A methionine in a loop, set among helices rich in glutamate, was the most distinctive residue of this site on fungal cytochrome c oxidase subunit 6. The binder was a nanobody, numbered here sequentially along its chain. All structures and binding effects below were computed, not measured.

Target: MSHSQDRNNFESFNEKYEKFFKNVEDLFELQRGLNNAFAYDFVPMPSVIEEALRAARRVNDFPTAVRIFEGIKHKVKNKKQYQQYLDELKSLREELGISLKEELM

Starting nanobody: QVQLQESGGGLVQPGGSLRLSCAASGSTFPLYPMGWYRQVPGKERELVATIFRSGLAFFADSARGRFTISRGNAKNTVYLQMNNLKPEDTAVYYCWSRASPEDYEKTWGQGTQVTVSS

Predicted structure:
């Protein structure tokens, strides 16, 4: 018998979307997954965001990558927490050539 | 080769507090993410808290508001402060770290027992 009910909602949320973004191969499904994930009260962990950013690179849609960071900005509690996400994801953002919205202006 | 060593477990009454420590040795680079899982016999390990190199921290619903997590990156040590402990917090607590930035494989400590009982 399954013991999946022993895991908490936050853990299940992050595991689900980490796997989803790791495997998504088209833009429509990527955008649908982002809409669903960001509808939760949770802010996705950096590991989930990593996979979403790699998926955006894989489907070759950089506007989606920029919008991922805008989504994080609006969900975090304050500027310090947003900066912590930026710091955590800095190497990946540089690897993938992703600009933030404020850098495009 | 990374080794993780937990400490700070013990017996405590409901409402009490404990502070767990996890020291990492054998690594030449910062480990991340690091954090804590716990396990009750017969059940899967469940996430308690995760902390990233930047200090960004995440908690399971059951721990949010009662536990805090911090890390000393220079010491490769992670701390879990557990307050207002409840009997359902009784478990073996495992420190964990990601073995590689590209991989979900985890390195685990030996575990430390936390028992919350009157």
């Amino acid at each position: 018998m399954s013991h999946s009910q022993d895991r908490n909602n936050f853990e299940s949320f992050n595991e689900k979307y980490e796997k989803f973004f790791k495997n998504v191969e088209d833009l429509f499904e990527l955008q649908r997954g982002l809409n669903n994930a960001f509808a939760y009260d949770f802010v996705p962990m950096p590991s989930v965001i990593e996979e979403a950013l790699r998926a955006a690179r894989r489907v070759n849609d950089f506007p989606t990558a920029v919008r991922i960071f805008e989504g994080i900005k609006h969900k975090v509690k304050n500027k310090k927490q947003y900066q912590q996400y930026l710091d955590e994801l800095k190497s990946l953002r540089e690897e993938l050539g992703i600009s933030l919205k404020e850098e495009l202006m | 080769q990374v080794q993780l060593q937990e400490s700070g477990g013990g017996l405590v009454q409901p409402g009490g507090s404990l502070r767990l420590s996890c020291a990492a040795s054998g690594s030449t680079f910062p480990l991340y993410p690091m954090g804590w899982y716990r396990q009750v016999p017969g059940k899967e390990r469940e996430l308690v808290a995760t902390i990233f190199r930047s200090g960004l921290a995440f908690f399971a619903d059951s721990a949010r508001g009662r536990f805090t997590i911090s890390r000393g990156n220079a010491k490769n040590t992670v701390y879990l402060q557990m307050n207002n402990l409840k009997p359902e917090d009784t478990a073996v607590y495992y420190c964990w770290s990601r073995a590689s930035p590209e991989d979900y494989e985890k390195t685990w400590g030996q575990g430390t027992q936390v028992t919350v009982s009157s």

In the starting model, the binder's CDR2 laid Phe52, Leu56 and Phe58 over a target patch around Met45 and Pro46, with Ser54 hydrogen bonding alongside. From CDR3, Arg98 and Tyr104 reached the target's glutamates. Each variant was made from the baseline, the best design up to that point.

The F52W, S54T, F58N variant was predicted to bind less tightly than the baseline. The binder's Phe52 and Phe58 had both rested on the target's Met45 and Pro46, and Ser54 had hydrogen bonded to its Gln84 and Glu88. No reliable pose emerged, and the blame could not be divided.

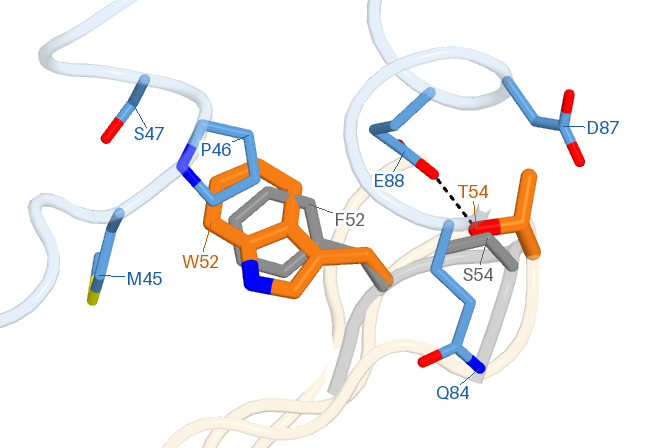
F52W and S54T near the target's Met45, Pro46 and Glu88, with old side chains gray, new ones orange and target residues blue. In every panel, a dashed line is a polar contact in that particular model; the discussion ignores those that don't recur across predictions.

F52L, F58Y and F59V probably left the binder holding on far more weakly. The model could not place it. The original Phe59 had only grazed the target's Phe10, so I suspected the smaller side chain at 52 or the added hydroxyl at 58.

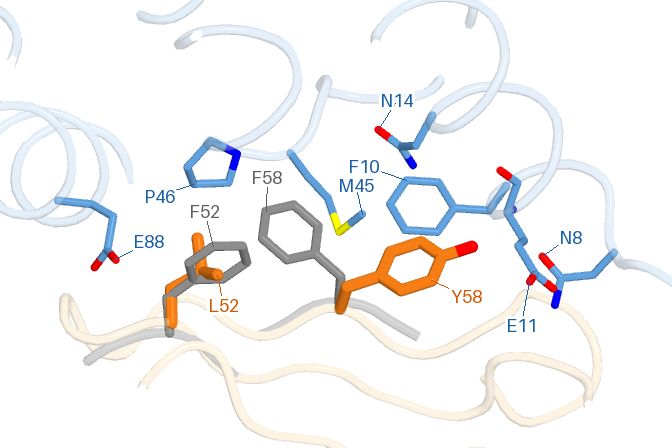
F58Y and F52L laid onto the baseline pose, near the target's Phe10, Met45 and Pro46.

The predicted affinity of the F52Y, L56I, Y104P variant came out about even, so the baseline stayed. Tyr52 kept the old ring's packing and added a hydrogen bond to the target's Ser47. Ile56 lost the target's Pro46, and Pro104 gave up the tyrosine's hydrogen bond to Glu51, suggesting neither contact was essential.

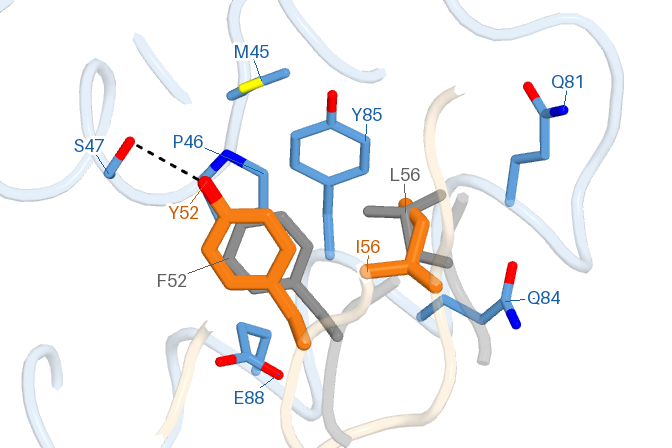
F52Y and L56I beside the target's Pro46, Ser47 and Tyr85.

With S54A and F58P, the modelled complex was far weaker and had no dependable pose. Alanine removed the hydroxyl that had bonded to the target's Glu88. Proline removed the ring that had covered its Phe10, Met45, Pro46 and Tyr85, and may also have strained the binder's backbone.

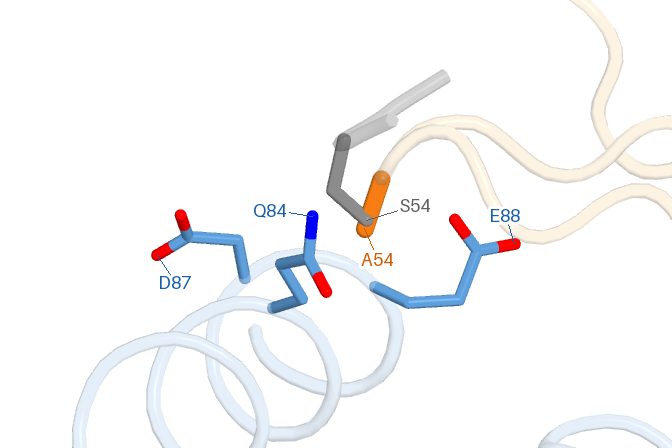
S54A beside the target's Gln84, Asp87 and Glu88.

Y32G, S54D and F58L were expected to loosen binding greatly. The binder's Tyr32, in CDR1, had made no lasting contact. With no trustworthy pose, I could only infer that Asp54 was repelled by the target's Asp87 and Glu88, or that Leu58 covered too little surface.

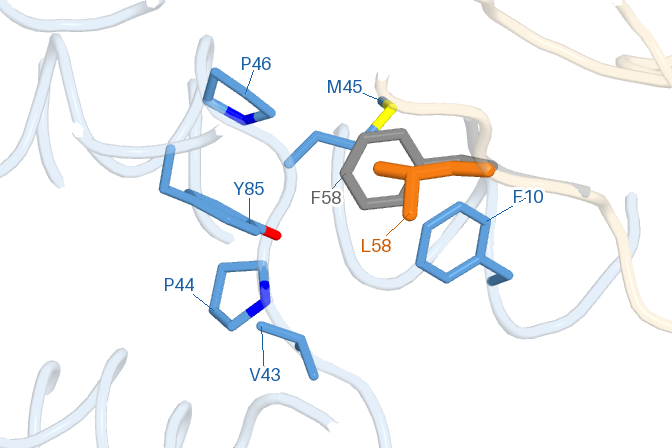
F58L laid onto the baseline pose, near the target's Phe10, Met45 and Tyr85.

For Y32H with F52H, computed affinity came out far behind, without a settled pose. Histidine kept a ring at binder position 52, but a smaller, more polar one, plausibly a poor partner for the target's Met45 and Pro46.

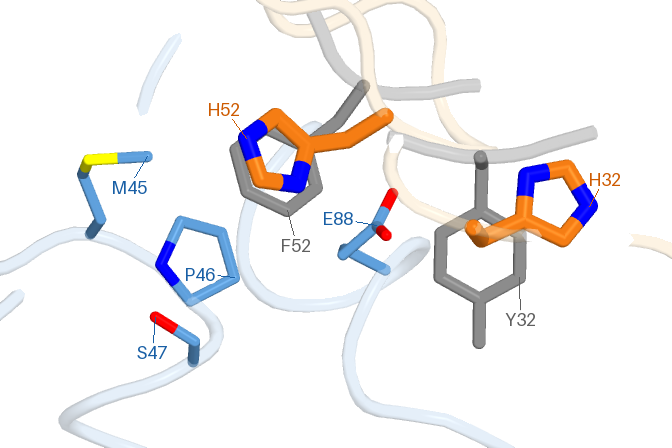
F52H and Y32H with the target's Met45, Pro46, Ser47 and Glu88.

The G55K, Y104L variant was predicted to bind about as tightly as the baseline and was not kept. Lys55 only skimmed the target's Gln84, as glycine had. Leu104 traded the hydrogen bond to the target's Glu51 for packing against Glu18, Lys19, Lys22 and Glu51, so this CDR3 position apparently did not need a ring.

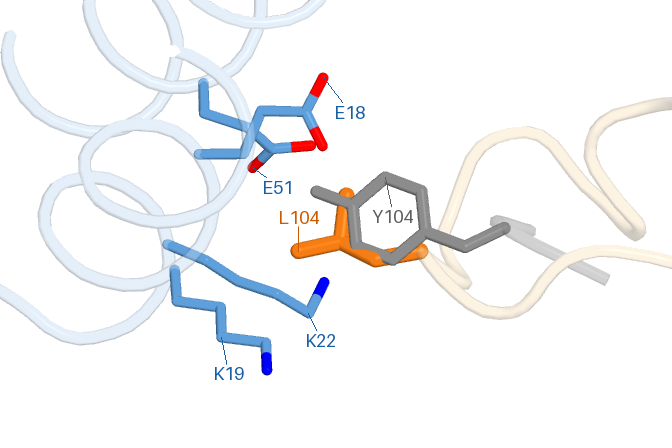
Y104L among the target's Glu18, Lys19, Lys22 and Glu51.

S54D, G55Y and F58A probably weakened the binder's grip, and its position became uncertain. These CDR2 substitutions put an acid beside the target's Glu88, added bulk where glycine had hardly met Gln84, and removed the ring over Met45. Any of them could have contributed.

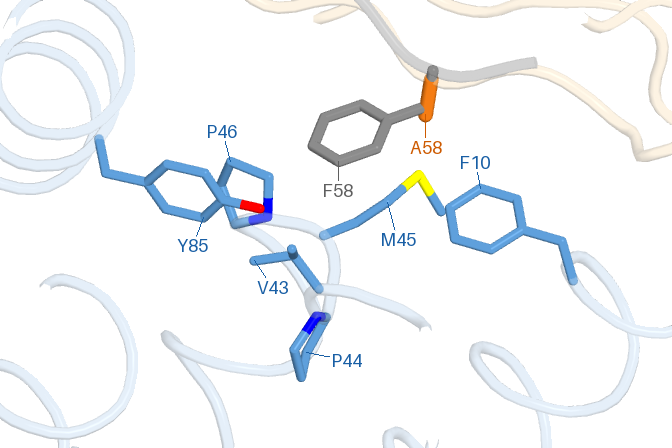
F58A laid onto the baseline pose, near the target's Phe10, Met45 and Pro46.

The predicted affinity of S54D, L56I, Y104W fell far behind, with no credible pose. Ile56 had appeared in a tolerated variant, which pointed toward Asp54 facing the target's acids, or tryptophan crowding the spot where tyrosine had met the target's Glu18 and Glu51.

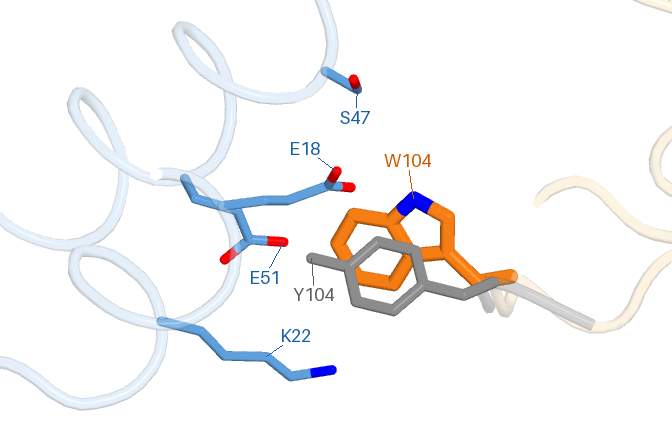
Y104W laid onto the baseline pose, near the target's Glu18 and Glu51.

The F52L, F59Y variant formed a much weaker complex in the model, which could not settle on a pose. Since the binder's Phe59 had been peripheral, the likelier cause was leucine failing to replace a flat ring against the target's Met45, Pro46 and Glu88.

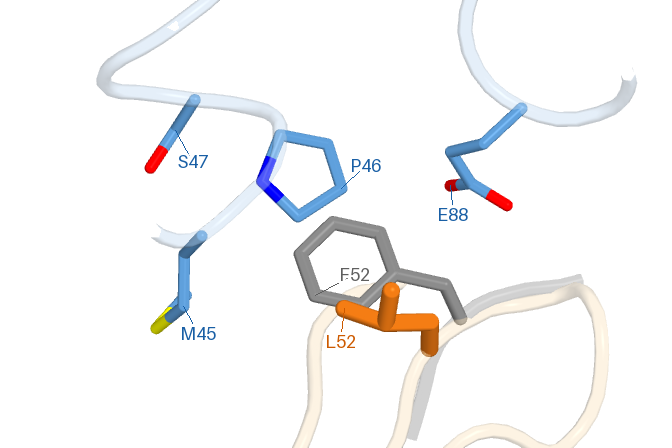
F52L beside the target's Met45, Pro46 and Glu88.

S54T, F58N and E102R were predicted to leave binding far weaker. The binder's Glu102 had held no steady contact, while S54T and F58N had already appeared together in a losing variant. No pose was reliable, but polar asparagine seemed ill suited to the target's hydrophobic patch.

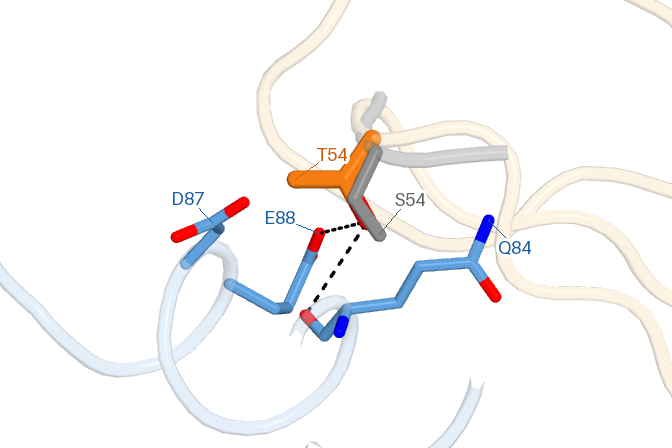
S54T beside the target's Gln84, Asp87 and Glu88.

With A99L and E102R, computed affinity came out ahead, and this became the baseline. Neither original CDR3 residue had touched the target consistently, and Leu99 still did not. Arg102 formed a salt bridge with the target's Glu51 and lay against Arg54 despite their like charges, while the binder's Arg98 gained a bridge to Glu18. Swapping an acid for a base plausibly suited this acidic surface, though the two substitutions were not separated.

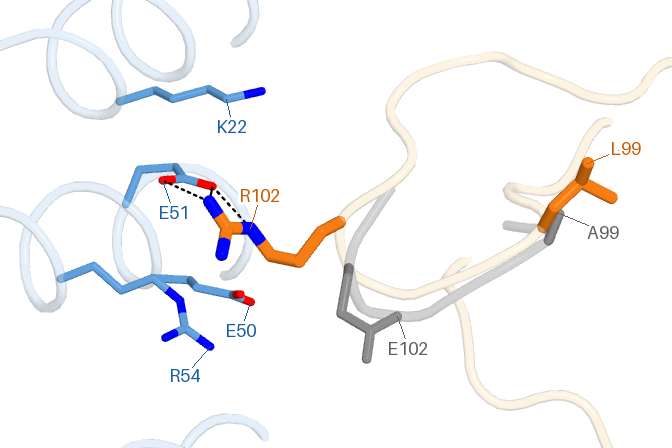
E102R and A99L with the target's Glu50, Glu51 and Arg54.

The S54Y, R102A variant was predicted to bind about as tightly as this new baseline, which stayed. Ala102 lost the salt bridge to the target's Glu51, and Tyr54 lost serine's side-chain hydrogen bonds. New backbone bonds from binder residues 55 and 56 to the target's Glu88 may have compensated.

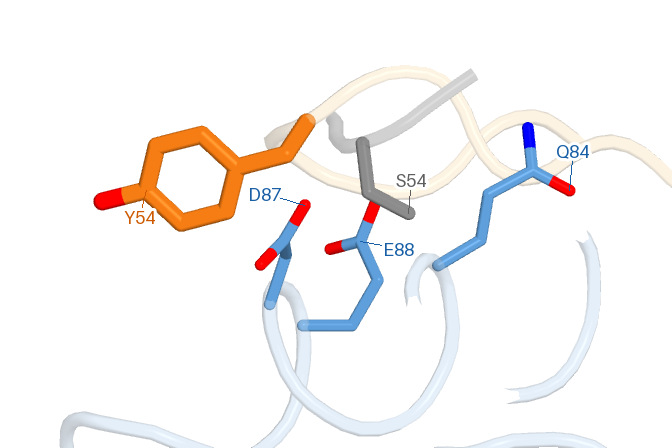
S54Y beside the target's Gln84, Asp87 and Glu88.

F52N, R53N and L56I probably left binding much looser, and no pose held up. Asn52 lacked the ring that had covered the target's Met45 and Pro46. Asn53 removed a positive charge near the target's Glu88, to which Arg53 had made a backbone hydrogen bond.

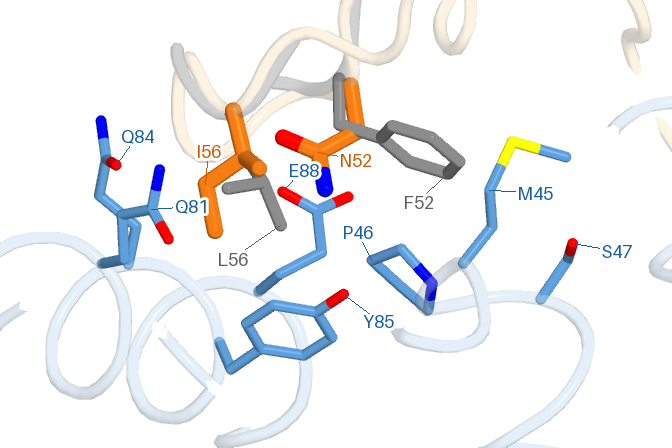
L56I and F52N laid onto the baseline pose, near the target's Met45, Pro46 and Tyr85.

The modelled affinity of S54T with F58L came out far behind. Here there was a pose to inspect. Leu58 still reached the target's Phe10 and Met45 but lost Pro46, and Thr54 kept its bonds to Glu88 but lost Gln84. The binder's Arg102 and Lys106 also lost their salt bridges, so modest CDR2 changes seemed to disturb the wider interface.

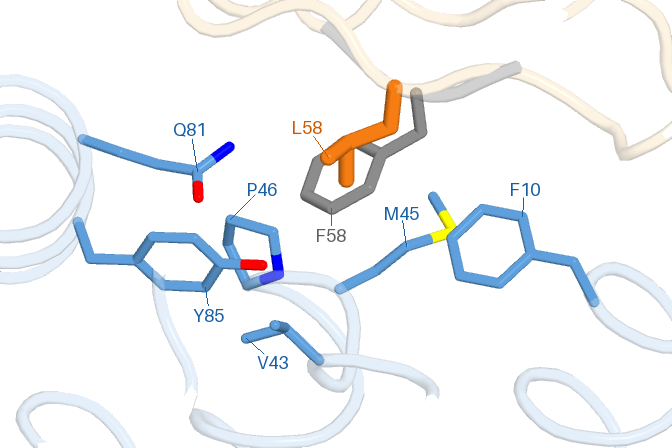
F58L near the target's Phe10, Met45 and Pro46.

The F52Y, R98G complex was predicted to be about as tight as the baseline and was set aside. Tyr52 again preserved the packing on the target's Met45, Pro46 and Glu88. Gly98 gave up the salt bridge to the target's Glu18, suggesting that this bridge was dispensable.

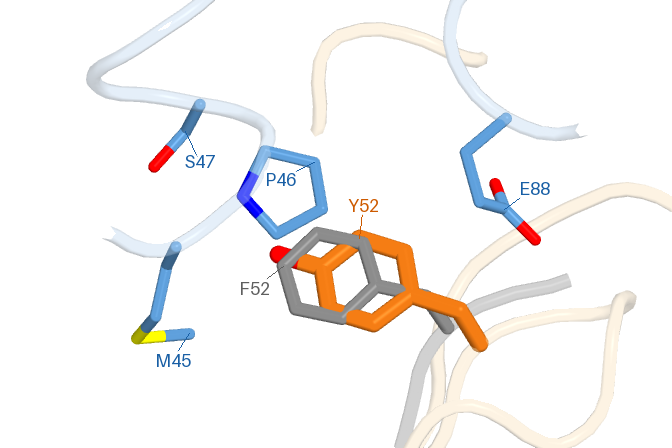
F52Y against the target's Met45, Pro46 and Glu88.

F29S, D103S and K106R probably tightened binding, and all were carried forward. The contacts did not explain it well. Binder position 29 stayed clear of the target, Ser103 merely brushed its Glu18 and Lys22, and Arg106 lost lysine's bridge to Glu15. The binder's Arg102 did gain a backbone bond to Lys22, and removing Asp103 may have eased repulsion from the acidic surface.

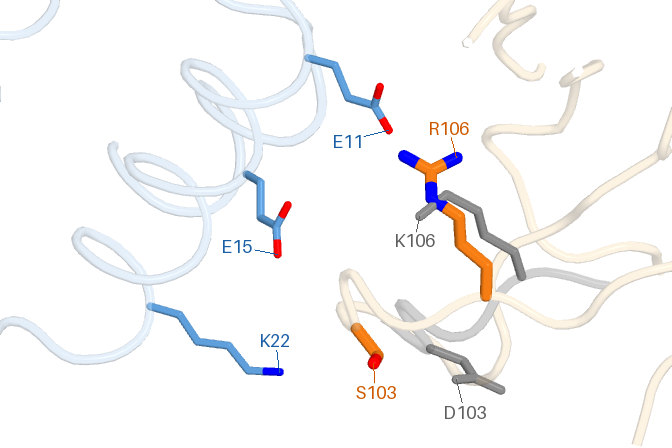
K106R and D103S with the target's Glu11, Glu15 and Lys22.

For F58N with the reversion L99A, predicted affinity fell far behind and the pose was unresolved. The binder's Leu99 had made no stable contact, so losing the Phe58 ring from the target's Phe10, Met45 and Pro46 was the more likely cause.

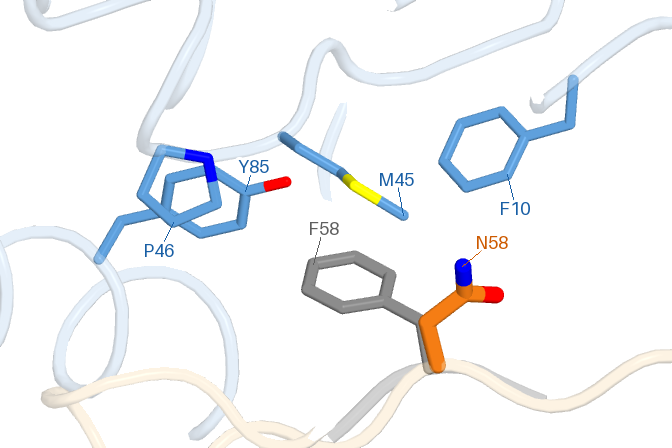
F58N laid onto the baseline pose, near the target's Phe10, Met45 and Pro46.

The P33A, Y104N variant was predicted to bind more tightly than the baseline and replaced it. Ala33, like the proline, stayed off the target, and Asn104 only grazed the target's Glu18, where tyrosine had packed. However, the binder's Tyr32 now lay against the target's Ser47 and hydrogen bonded to its backbone. Removing the neighboring proline may have let CDR1 settle, though neither substitution was tested alone.

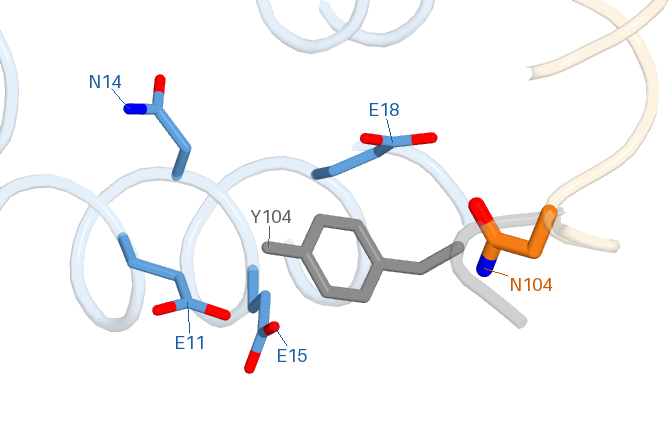
Y104N near the target's Glu11, Asn14, Glu15 and Glu18.

That variant was the best overall, with a confident pose and far better predicted binding than the start. It carried F29S, P33A, A99L, E102R, D103S, Y104N and K106R, with CDR2 unchanged.

Final nanobody: QVQLQESGGGLVQPGGSLRLSCAASGSTSPLYAMGWYRQVPGKERELVATIFRSGLAFFADSARGRFTISRGNAKNTVYLQMNNLKPEDTAVYYCWSRLSPRSNERTWGQGTQVTVSS

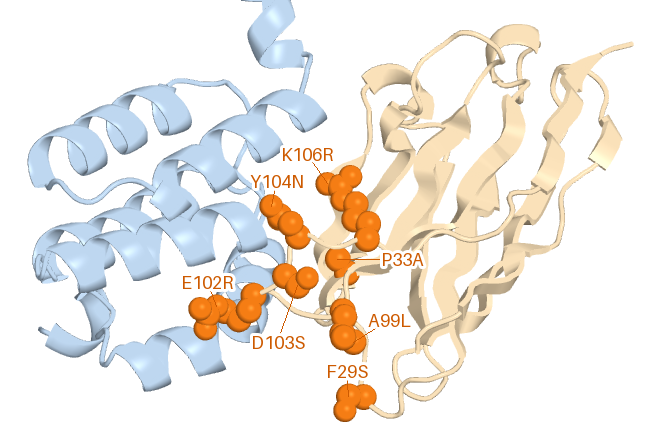
The whole final complex, with the target pale blue, the binder pale orange and side chains that differ from the start as orange spheres.

The predictions favored an aromatic cover for the target's Phe10, Met45 and Pro46. That meant phenylalanine at binder position 58, where every replacement came in a losing variant, and phenylalanine or tyrosine at 52. Leu56 completed the cover, with isoleucine tolerated once. Beside the target's Gln84 and Glu88, Ser54 supplied hydrogen bonds and Arg53 a salt bridge. Tyrosine at 54 was tolerated, whereas aspartate, threonine and alanine appeared only in losing combinations.

Around that core, the models favored Tyr32 against the target's Ser47, framework Tyr37 and Leu47 against its Glu11, and a CDR3 with fewer acids. The binder's Arg98 and Arg106 ended up paired with the target's Glu18 and Glu15, although no single salt bridge looked essential and position 104 did not need a ring. The substitutions to avoid were small, aliphatic or strongly polar replacements for the two CDR2 rings, and negative charge facing the target's glutamates.